Antibody replacements against UPF0235 protein COT47_06360

The target is UPF0235 protein COT47_06360, from the DPANN group: MEDIKKYIDAGKLKVIVKPNAKKTEIISFDETKKALRITVSAVPDKDRANKELIRYLSKLLKARITILRGSKSREKCLEIRQL

The starting antibody Fv, numbered sequentially along each chain, is: VH: EVQLVQSGAEVKKPGASVKVSCKASGYTFTDSGIYWVRQAPGQGLEWIGEINPLDGETNFNEKFKSRATLTVDTSTSTAYLELSSLRSEDTAVYYCARSASLDYWGQGTLVTVSS VL: DIQMTQSPSSLSASVGDRVTITCKASQNIKKNLAWFQQKPGKAPKGLIRSASKLQSGVPSRFSGSGSGTDFTLTISSLQPEDFATYYCQQYYYVTLTFGQGTKVEIK

The predicted pose of the binder on its target:
């Protein structure tokens, strides 16, 4: 099992989000963009997709997640802080 | 250019409340948390709490949790700190700042609590 | 809570001096450390984030290093405008904490 924490650099994690999926899950690491590809089970409303992304990763990483850049983009930079 | 512009100085009596505003410009408001920090005269920096403008979720320093309220108005790109039940030891300059690394700071708002 | 301890609490230096300020975290904070400069009556100004990344507009005489628990801010050649109080801050944990400050004064 790959530990996704290795992709966190100084509290930052890059992601590429695909909304309107059947399941919220990490698909792969994109080596070209240096970002995790994640599907999100939320309608293509950007607010709902963002909330589901944060919920999923916060639970997975047991951490506080905020969007540092790209709240209105499928490509996002997240800020990660430990509880 | 990122700017955080705060409301003006306040003088309050013990037991009152104060509400400080922080208007953000030069970036997408939902793209960073807003953090509140205070500095009493001659003292160091103290974190009060934070709010995520994306969903309104907050975190607080336990010291302030019962008295502090953080809100945002995304239509005006403005964050607010309200501190209730003021005491003289709440006299301080209150700052807003952007992101967890506090990369940009407001100019500060002096709140003086005196009887 | 994570404690951030700065050394020294104050120092006196002359223009042109090399100044080193240290910051020690009570737990491993990786590289999630920021440095700030504050002049009397002014808001803090961000100097460095991610332990070593200079913020925009900050002179290159400022540098930061370290990871884990031990961090250093260096001013390679002190200028008159650098007399100020310097703070470190960790943002690895949700609870944000600051060092107590280091005052840099004219000798």
């Amino acid at each position: 099992m790959e530990d996704i924490k290795k992709y966190i650099d100084a509290g930052k994690l890059k992601v590429i989000v695909k909304p309107n999926a059947k399941k919220t899950e990490i698909i792969s690491f994109d080596e070209t963009k240096k970002a995790l590809r994640i599907t999100v089970s939320a309608v293509p409303d950007k607010d709902r997709a963002n909330k589901e992304l944060i919920r999923y990763l916060s639970k997975l990483l047991k951490a506080r997640i905020t969007i540092l850049r790209g709240s209105k983009s499928r490509e996002k930079c997240l800020e990660i802080r430990q509880l | 250019e990122v700017q955080l512009v705060q409301s003006g100085a306040e003088v309050k009596k013990p037991g009152a409340s104060v509400k400080v505003s922080c208007k953000a410009s030069g970036y997408t408001f939902t793209d960073s948390g807003i953090y509140w920090v205070r500095q009493a005269p001659g003292q160091g920096l103290e974190w009060i709490g934070e709010i995520n403008p994306l969903d309104g979720e907050t975190n607080f320093n336990e010291k302030f949790k019962s008295r502090a309220t953080l809100t945002v108005d995304t239509s005006t790109s403005t964050a607010y700190l309200e501190l209730s039940s003021l005491r003289s030891e709440d006299t301080a300059v209150y700052y807003c700042a952007r992101s967890a690394s506090l990369d940009y700071w407001g100019q500060g708002t002096l709140v003086t609590v005196s009887s | 809570d994570i404690q951030m301890t700065q050394s020294p609490s104050s120092l006196s230096a002359s223009v042109g001096d090399r100044v080193t300020i240290t910051c020690k975290a009570s737990q491993n904070i990786k590289k999630n450390l920021a440095w700030f400069q504050q002049k009397p009556g002014k808001a803090p100004k961000g100097l460095i984030r991610s332990a070593s990344k200079l913020q925009s507009g900050v002179p290159s005489r400022f540098s930061g290093s370290g990871s884990g628990t031990d961090f250093t801010l260096t001013i390679s050649s002190l200028q008159p405008e650098d007399f100020a109080t310097y703070y470190c801050q960790q943002y690895y944990y949700v609870t944000l904490t600051f060092g107590q400050g280091t005052k840099v004064e004219i000798k």

All structures and binding effects here come from computation, and none has been measured.

Problem: Is VH D31F with VH N59W predicted to strengthen or weaken the starting design's complex with the target?

Solution: It weakens it. VH Asp31 hydrogen-bonds to the target's Ser71 and to the backbone of Gly70 and Ser71. Phenylalanine cannot, keeping only the contact with Arg69, and VH Thr30 also loses its bond to Ser71. VH Trp59 keeps the target's Arg64 and adds Leu83. The lost bonds are a plausible cause, though the replacements are not separated. The starting design remains the working design.

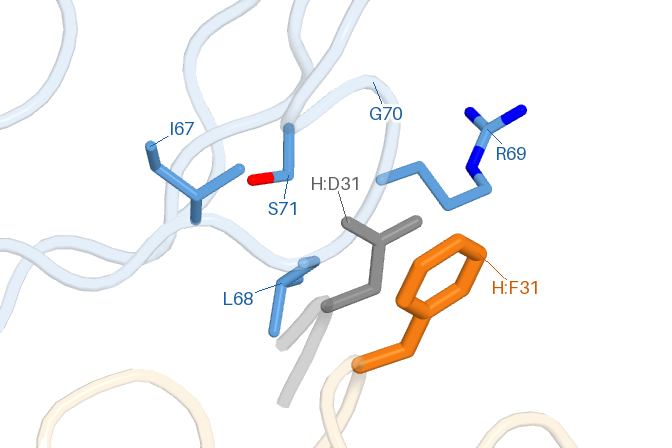
VH D31F beside target residues Ile67 to Ser71, with the old side chain gray, the new one orange and the target blue. Each close-up shows one of several predicted models, with close polar atoms joined by dashes; some don't hold up in repeat predictions, and the text doesn't count them.

Problem: True or false: a mutant with VH S101A and VL Y93V is predicted to outperform the working design in binding.

Solution: True, it comes out ahead. VH Ala101 only grazes the target's Glu79, as serine did, and VL Val93 rests against the target's Gln82, as tyrosine did. VL Val94 loses some packing against the target's Arg81. These contacts do not explain the gain, and neither replacement can take sole credit. Both join the working design.

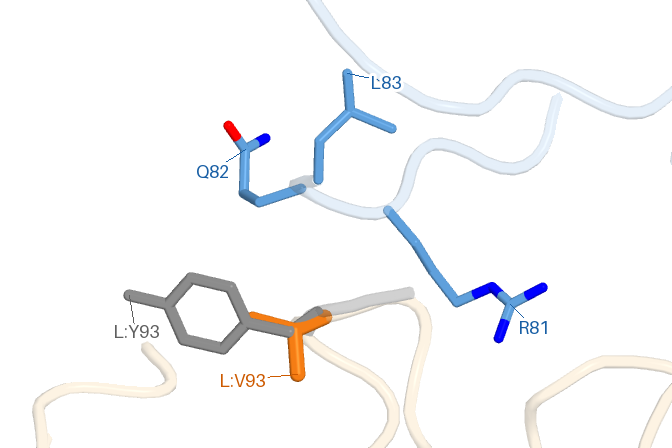
VL Y93V with the target's Arg81, Gln82 and Leu83.

Problem: What do VH T30Y and VH S32W do to the predicted strength of the complex?

Solution: They weaken it greatly. VH Ser32 hydrogen-bonds to the backbone of the target's Ile67 and Leu68, whereas tryptophan merely leans on Leu68. VH Tyr30 gives up the bond to the target's Ser71 and meets Lys72, which VH Thr28 loses. Two large rings probably keep this loop from lying close to the target's strand. Neither is kept.

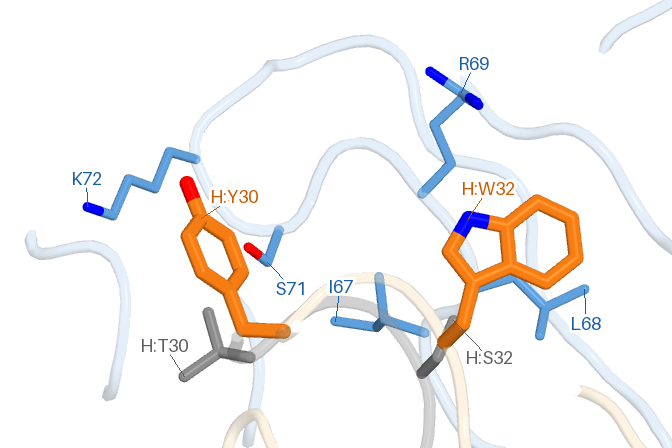
VH S32W and T30Y near the target's Ile67, Leu68, Ser71 and Lys72.

Problem: With VH L54F and VL Y92L, is the mutant expected to hold onto the target as well as before?

Solution: No, it holds on less well. VH Leu54 touches the target's Asn50, and phenylalanine adds Asp47 and Ile54 along that helix. VL Leu92 preserves tyrosine's backbone bond and packing with the target's Gln82, while VL Lys53 gains a salt bridge to Asp9. The added contacts leave the decline unexplained, and both replacements are dropped.

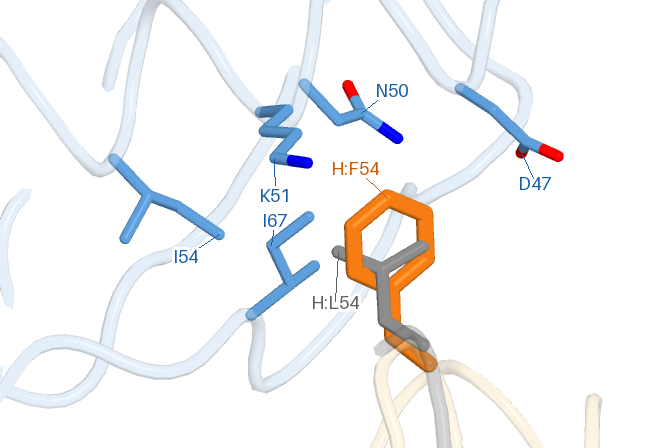
VH L54F with the target's Asp47, Asn50, Lys51 and Ile54.

Problem: Do VH N52S and VL V93G make this a better predicted binder?

Solution: No, it is about the same, although the binder shifts on the target. VH position 52 moves from the target's Thr66 to Arg64, and VL Gly93 trades packing against Gln82 for a backbone bond to Arg81. VH residues 28 to 31 lose contacts with the target's Arg69, Ser71 and Lys72 but gain Lys51 and Ile67. The exchanges seem to balance, and the working design stands.

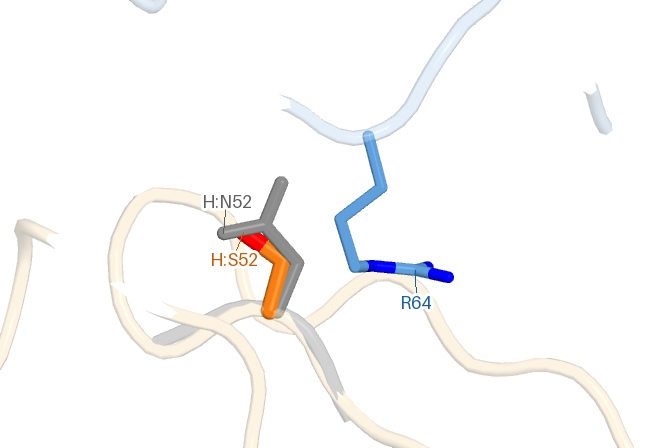
VH N52S near the target's Arg64, with the old binder laid onto the new pose.

Problem: Claim: the VH S32G mutant and the working design have about equal predicted affinity. True or false?

Solution: False; the mutant is predicted to bind better. Glycine gives up serine's hydrogen bond to the backbone of the target's Leu68 but keeps the main-chain bond with Ile67, and VH Asp31 now settles against Leu68. Removing the side chain probably lets the loop fit the strand more snugly. S32G is carried forward.

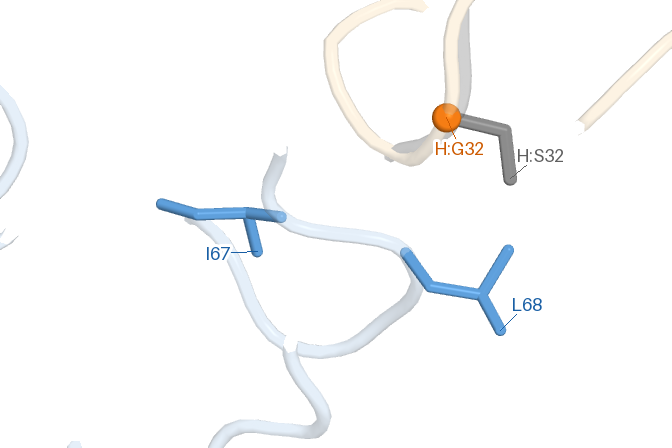
VH S32G beside the target's Ile67 and Leu68.

Problem: Does VL Y91F strengthen or weaken the modelled complex?

Solution: It does neither. VL Tyr91 only brushes the target's Ala10 and Arg81, and phenylalanine does likewise, adding a faint touch of Ile80. The hydroxyl apparently contributes little here. The working design keeps tyrosine.

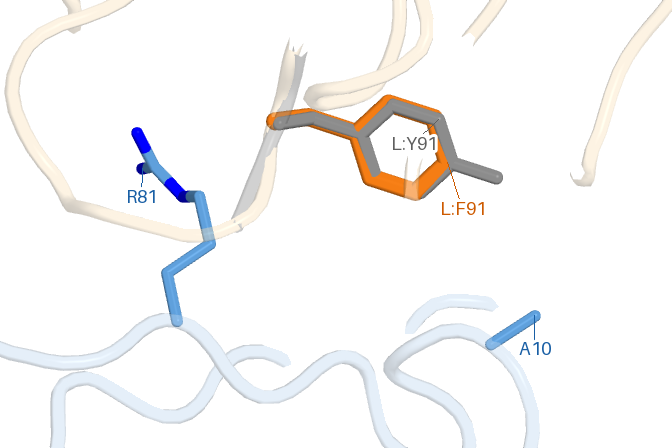
VL Y91F near the target's Ala10 and Arg81.

Problem: True or false: the VH N59T mutant would be expected to bind better than the working design.

Solution: False, the two tie. VH Asn59 lies against the target's Arg64, and threonine hydrogen-bonds to it, but VH Glu57 loses its salt bridge to that arginine. VH Asn52 gains contact with the target's Thr66, and VH Arg98 a bond to the Leu68 backbone. Gains and losses appear to cancel, and asparagine stays.

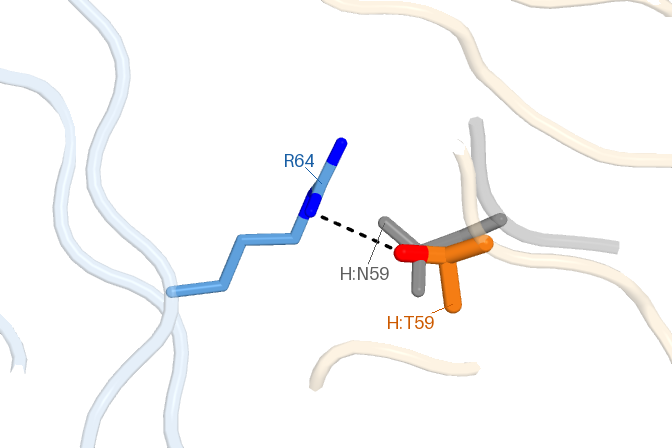
VH N59T with the target's Arg64.

Problem: What does VH E50S do to the computed strength of the complex?

Solution: It weakens it severely. VH Glu50 forms salt bridges with both Arg64 and Arg81 of the target, and short, neutral serine can supply neither. The mutant cannot be placed reliably on the target, which suggests that this charge anchors the interface. Glutamate stays.

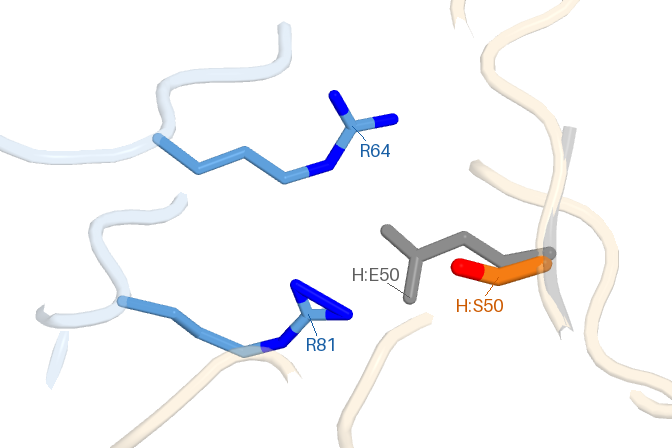
VH E50S near the target's Arg64 and Arg81, with the mutant laid onto the earlier design's pose.

Problem: Is the VH D31W mutant predicted to grip the target as well as the working design does?

Solution: No, it grips less well. Tryptophan touches the target's Ile67 and Ser71 but forfeits aspartate's hydrogen bonds to Gly70 and Ser71 and its contacts with Leu68 and Arg69. VH Thr28 and Thr30 also lose their partners, though VH Leu54 gains the target's Lys51. Together with the D31F mutant, this suggests that the target's loop prefers a small hydrogen-bond acceptor to a ring. Aspartate is retained.

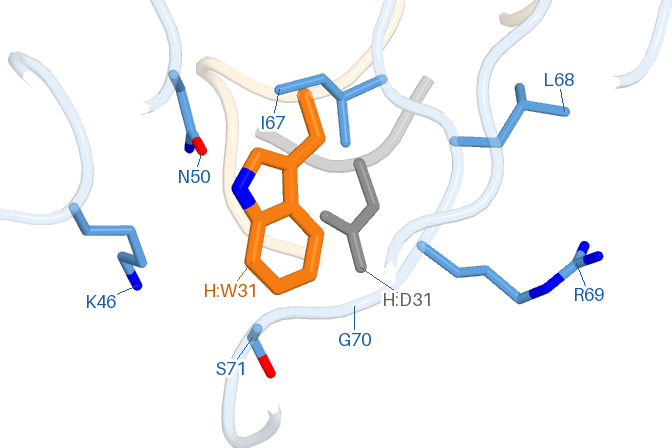
VH D31W with target residues Ile67 to Ser71.

Problem: Does VH N59S improve predicted binding?

Solution: No, it makes no real difference. Like threonine, serine replaces packing against the target's Arg64 with a hydrogen bond, while the salt bridge from VH Glu57 disappears. Small polar side chains seem interchangeable here, and the working design is unchanged.

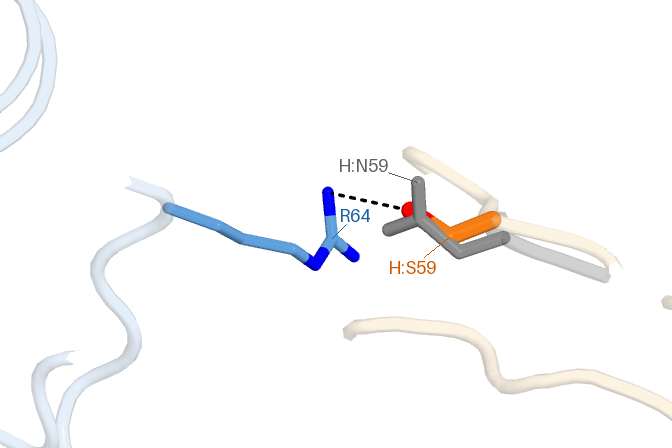
VH N59S with the target's Arg64.

Problem: Claim: in the prediction, the VH G32Y mutant binds about as well as the working design. True or false?

Solution: False; it binds far worse. Tyrosine meets the target's Leu68 and hydrogen-bonds to its backbone, but glycine's main-chain bond with Ile67 is gone. VH Thr28, Asp31 and Glu57 lose their contacts with the target's Lys72, Leu68 and Arg64, respectively. As with tryptophan, bulk probably pries the loop from the strand. Glycine stays.

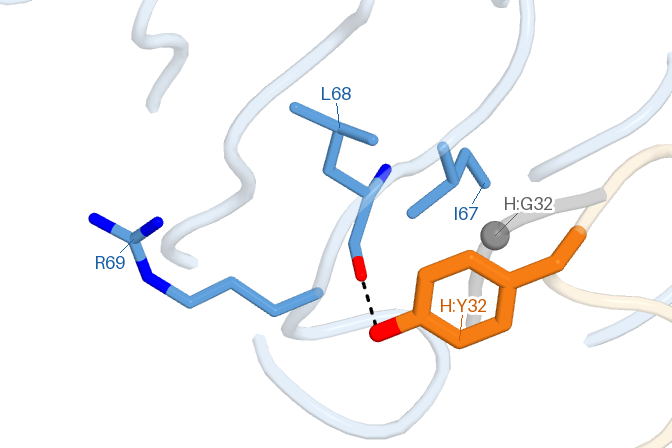
VH G32Y beside the target's Ile67, Leu68 and Arg69.

Problem: Are VH E50K and VH S99F together expected to strengthen or weaken the complex?

Solution: They weaken it sharply, and no trustworthy bound arrangement emerges. Lysine puts a positive charge where VH Glu50 paired with the target's Arg64 and Arg81. Phenylalanine adds bulk where VH Ser99 just skimmed the target's Leu68 and Glu79. Given E50S, losing the glutamate could suffice, so the effect of S99F is unknown. Both are discarded.

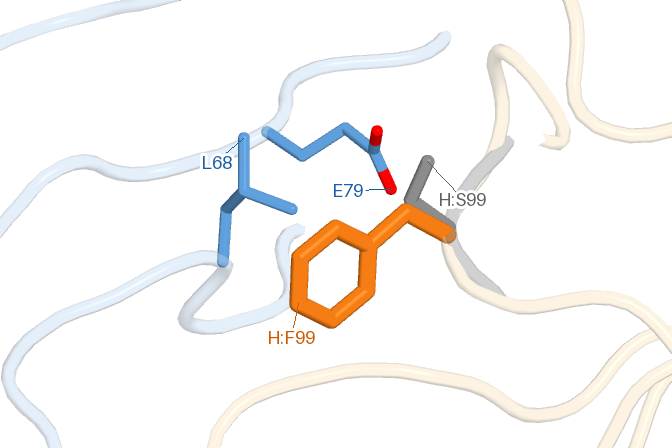
VH S99F near the target's Leu68 and Glu79, with the mutant laid onto the earlier design's pose.

Problem: True or false: VH T30H with VL N32Q would beat the working design in predicted binding.

Solution: True, it would. VH His30 still bonds to the target's Ser71, now through its own backbone. VL Gln32 keeps the contact with the target's Ala10, lies against Gly11, and moves its hydrogen bond from the Gly11 backbone to that of Ile80. VH Leu54 gains the target's Lys51, while VH Ala100 loses packing against Glu79. Glutamine's longer reach may help, but neither replacement is tested alone. Both enter the working design.

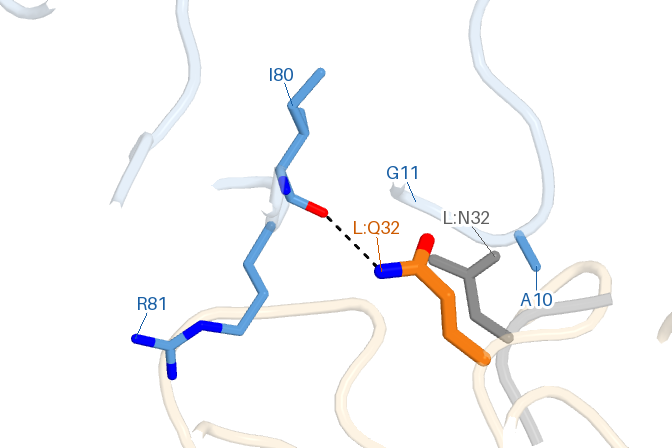
VL N32Q with the target's Ala10, Gly11, Ile80 and Arg81.

Problem: What does VL V94T do to the strength of the modelled complex?

Solution: Nothing notable. Threonine has nearly valine's shape and makes the same contacts, resting against the target's Arg64 and Leu83 and bonding through its backbone to Arg81 and Gln82. The hydroxyl finds no new partner on the target, and valine remains.

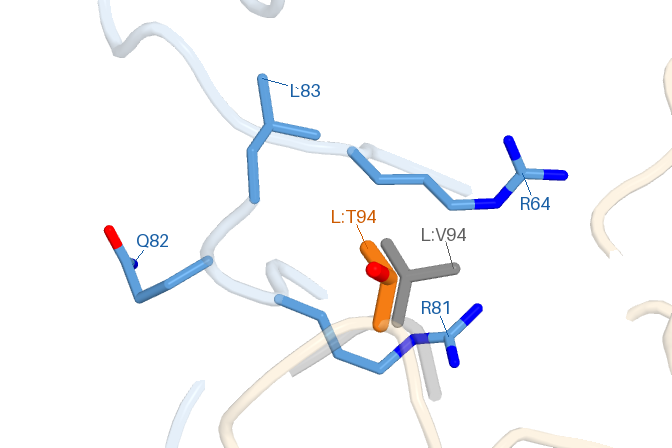
VL V94T among the target's Arg64, Arg81, Gln82 and Leu83.

Problem: Is the VH S99T mutant expected to hold onto the target as well as before?

Solution: Yes, just as well. Serine hardly reaches the target's Leu68 and Glu79, whereas threonine's extra methyl allows firmer contact with Leu68. VH Leu54 meanwhile loses the target's Asp47 and Lys51, perhaps offsetting that. The working design keeps serine.

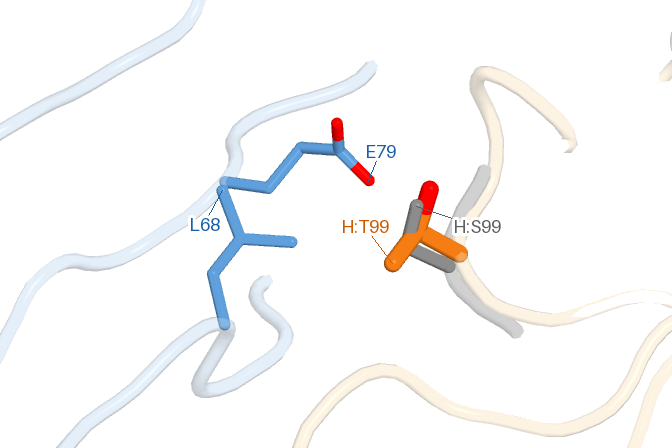
VH S99T near the target's Leu68 and Glu79.

Problem: Do VH G32K and VH S99R give a better binder in the prediction?

Solution: No, a worse one. VH Lys32 loses the main-chain bond with the target's Ile67, and VH Thr28 and Asp31 lose packing against Lys72, Leu68 and Arg69. VH Arg99 lies against the target's Leu68 and bonds to its backbone, and VH His30 gains a bond to Asp47. Crowding at VH position 32 would fit the earlier mutants, though arginine may share the blame. Neither is kept.

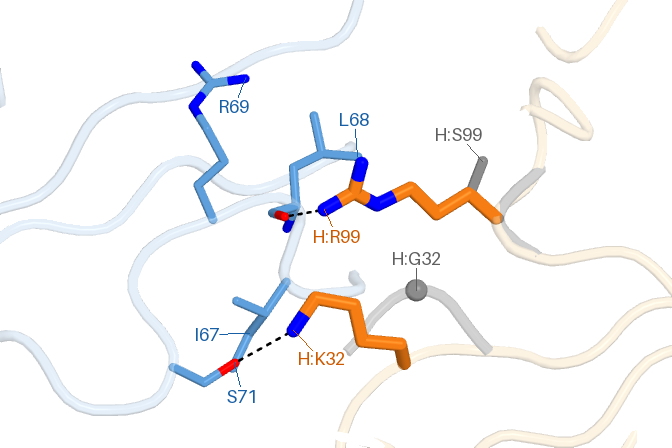
VH G32K and S99R near the target's Ile67, Leu68, Arg69 and Ser71, with the old binder laid onto the new pose.

Problem: Claim: a mutant with VH G32Y and VL V94Y matches the working design in predicted affinity. True or false?

Solution: False; it falls far short. VH Tyr32 again trades the bond with the target's Ile67 for contacts with Leu68, and VH Asp31 loses Leu68, Arg69 and Gly70. VL Tyr94 keeps valine's backbone bonds and the target's Leu83 but loses Arg64. G32Y alone already causes a large decline, so V94Y cannot be judged. Both are dropped.

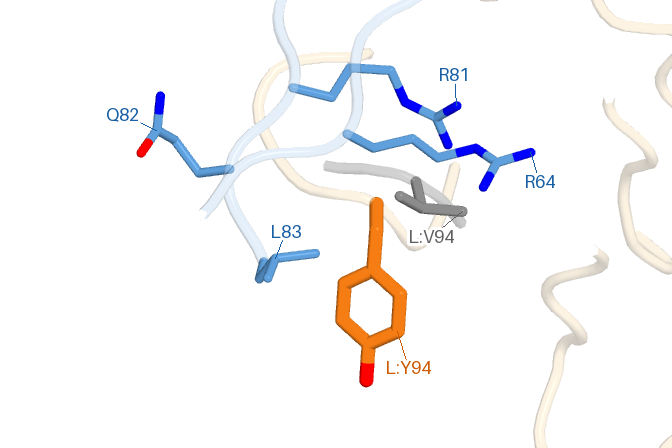
VL V94Y among the target's Arg64, Arg81, Gln82 and Leu83.

The best design carries VH T30H, S32G and S101A with VL N32Q and Y93V. It has a confidently modelled interface and is predicted to bind far better than the starting design.

Its sequence is: VH: EVQLVQSGAEVKKPGASVKVSCKASGYTFHDGGIYWVRQAPGQGLEWIGEINPLDGETNFNEKFKSRATLTVDTSTSTAYLELSSLRSEDTAVYYCARSAALDYWGQGTLVTVSS VL: DIQMTQSPSSLSASVGDRVTITCKASQNIKKQLAWFQQKPGKAPKGLIRSASKLQSGVPSRFSGSGSGTDFTLTISSLQPEDFATYYCQQYYVVTLTFGQGTKVEIK

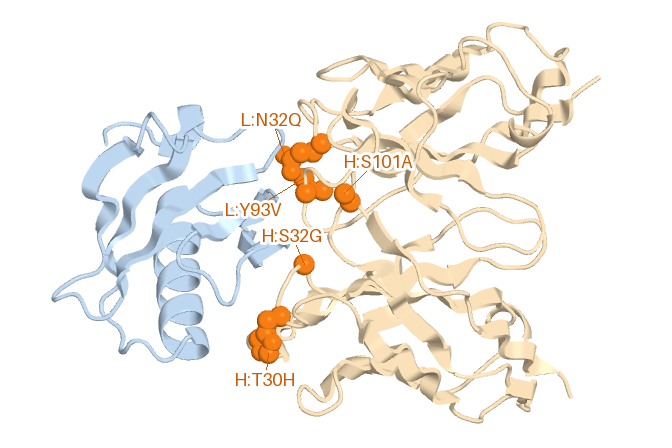
The final complex, with the target pale blue, the binder pale orange and side chains that differ from the start as orange spheres.

The predictions favor an acidic side chain at VH position 50, bridging the target's Arg64 and Arg81, with VH Tyr35 and Glu57 alongside. Along target residues Ile67 to Ser71, they favor a close-fitting loop: glycine at VH 32 for the main-chain bond, and aspartate at VH 31 for the bonds to Gly70 and Ser71. VL residues 92 and 94 hold the target's Arg81 and Gln82 through their backbones, with valine or threonine equally suitable at 94. Small polar residues serve at VH 59 and 99. VH His30 with VL Gln32, and VH Ala101 with VL Val93, are favored as pairs, their individual worth being unknown. The changes to avoid are removing or reversing the charge at VH 50, aromatic rings at VH 31, and large side chains at VH 32, even when they offer new contacts.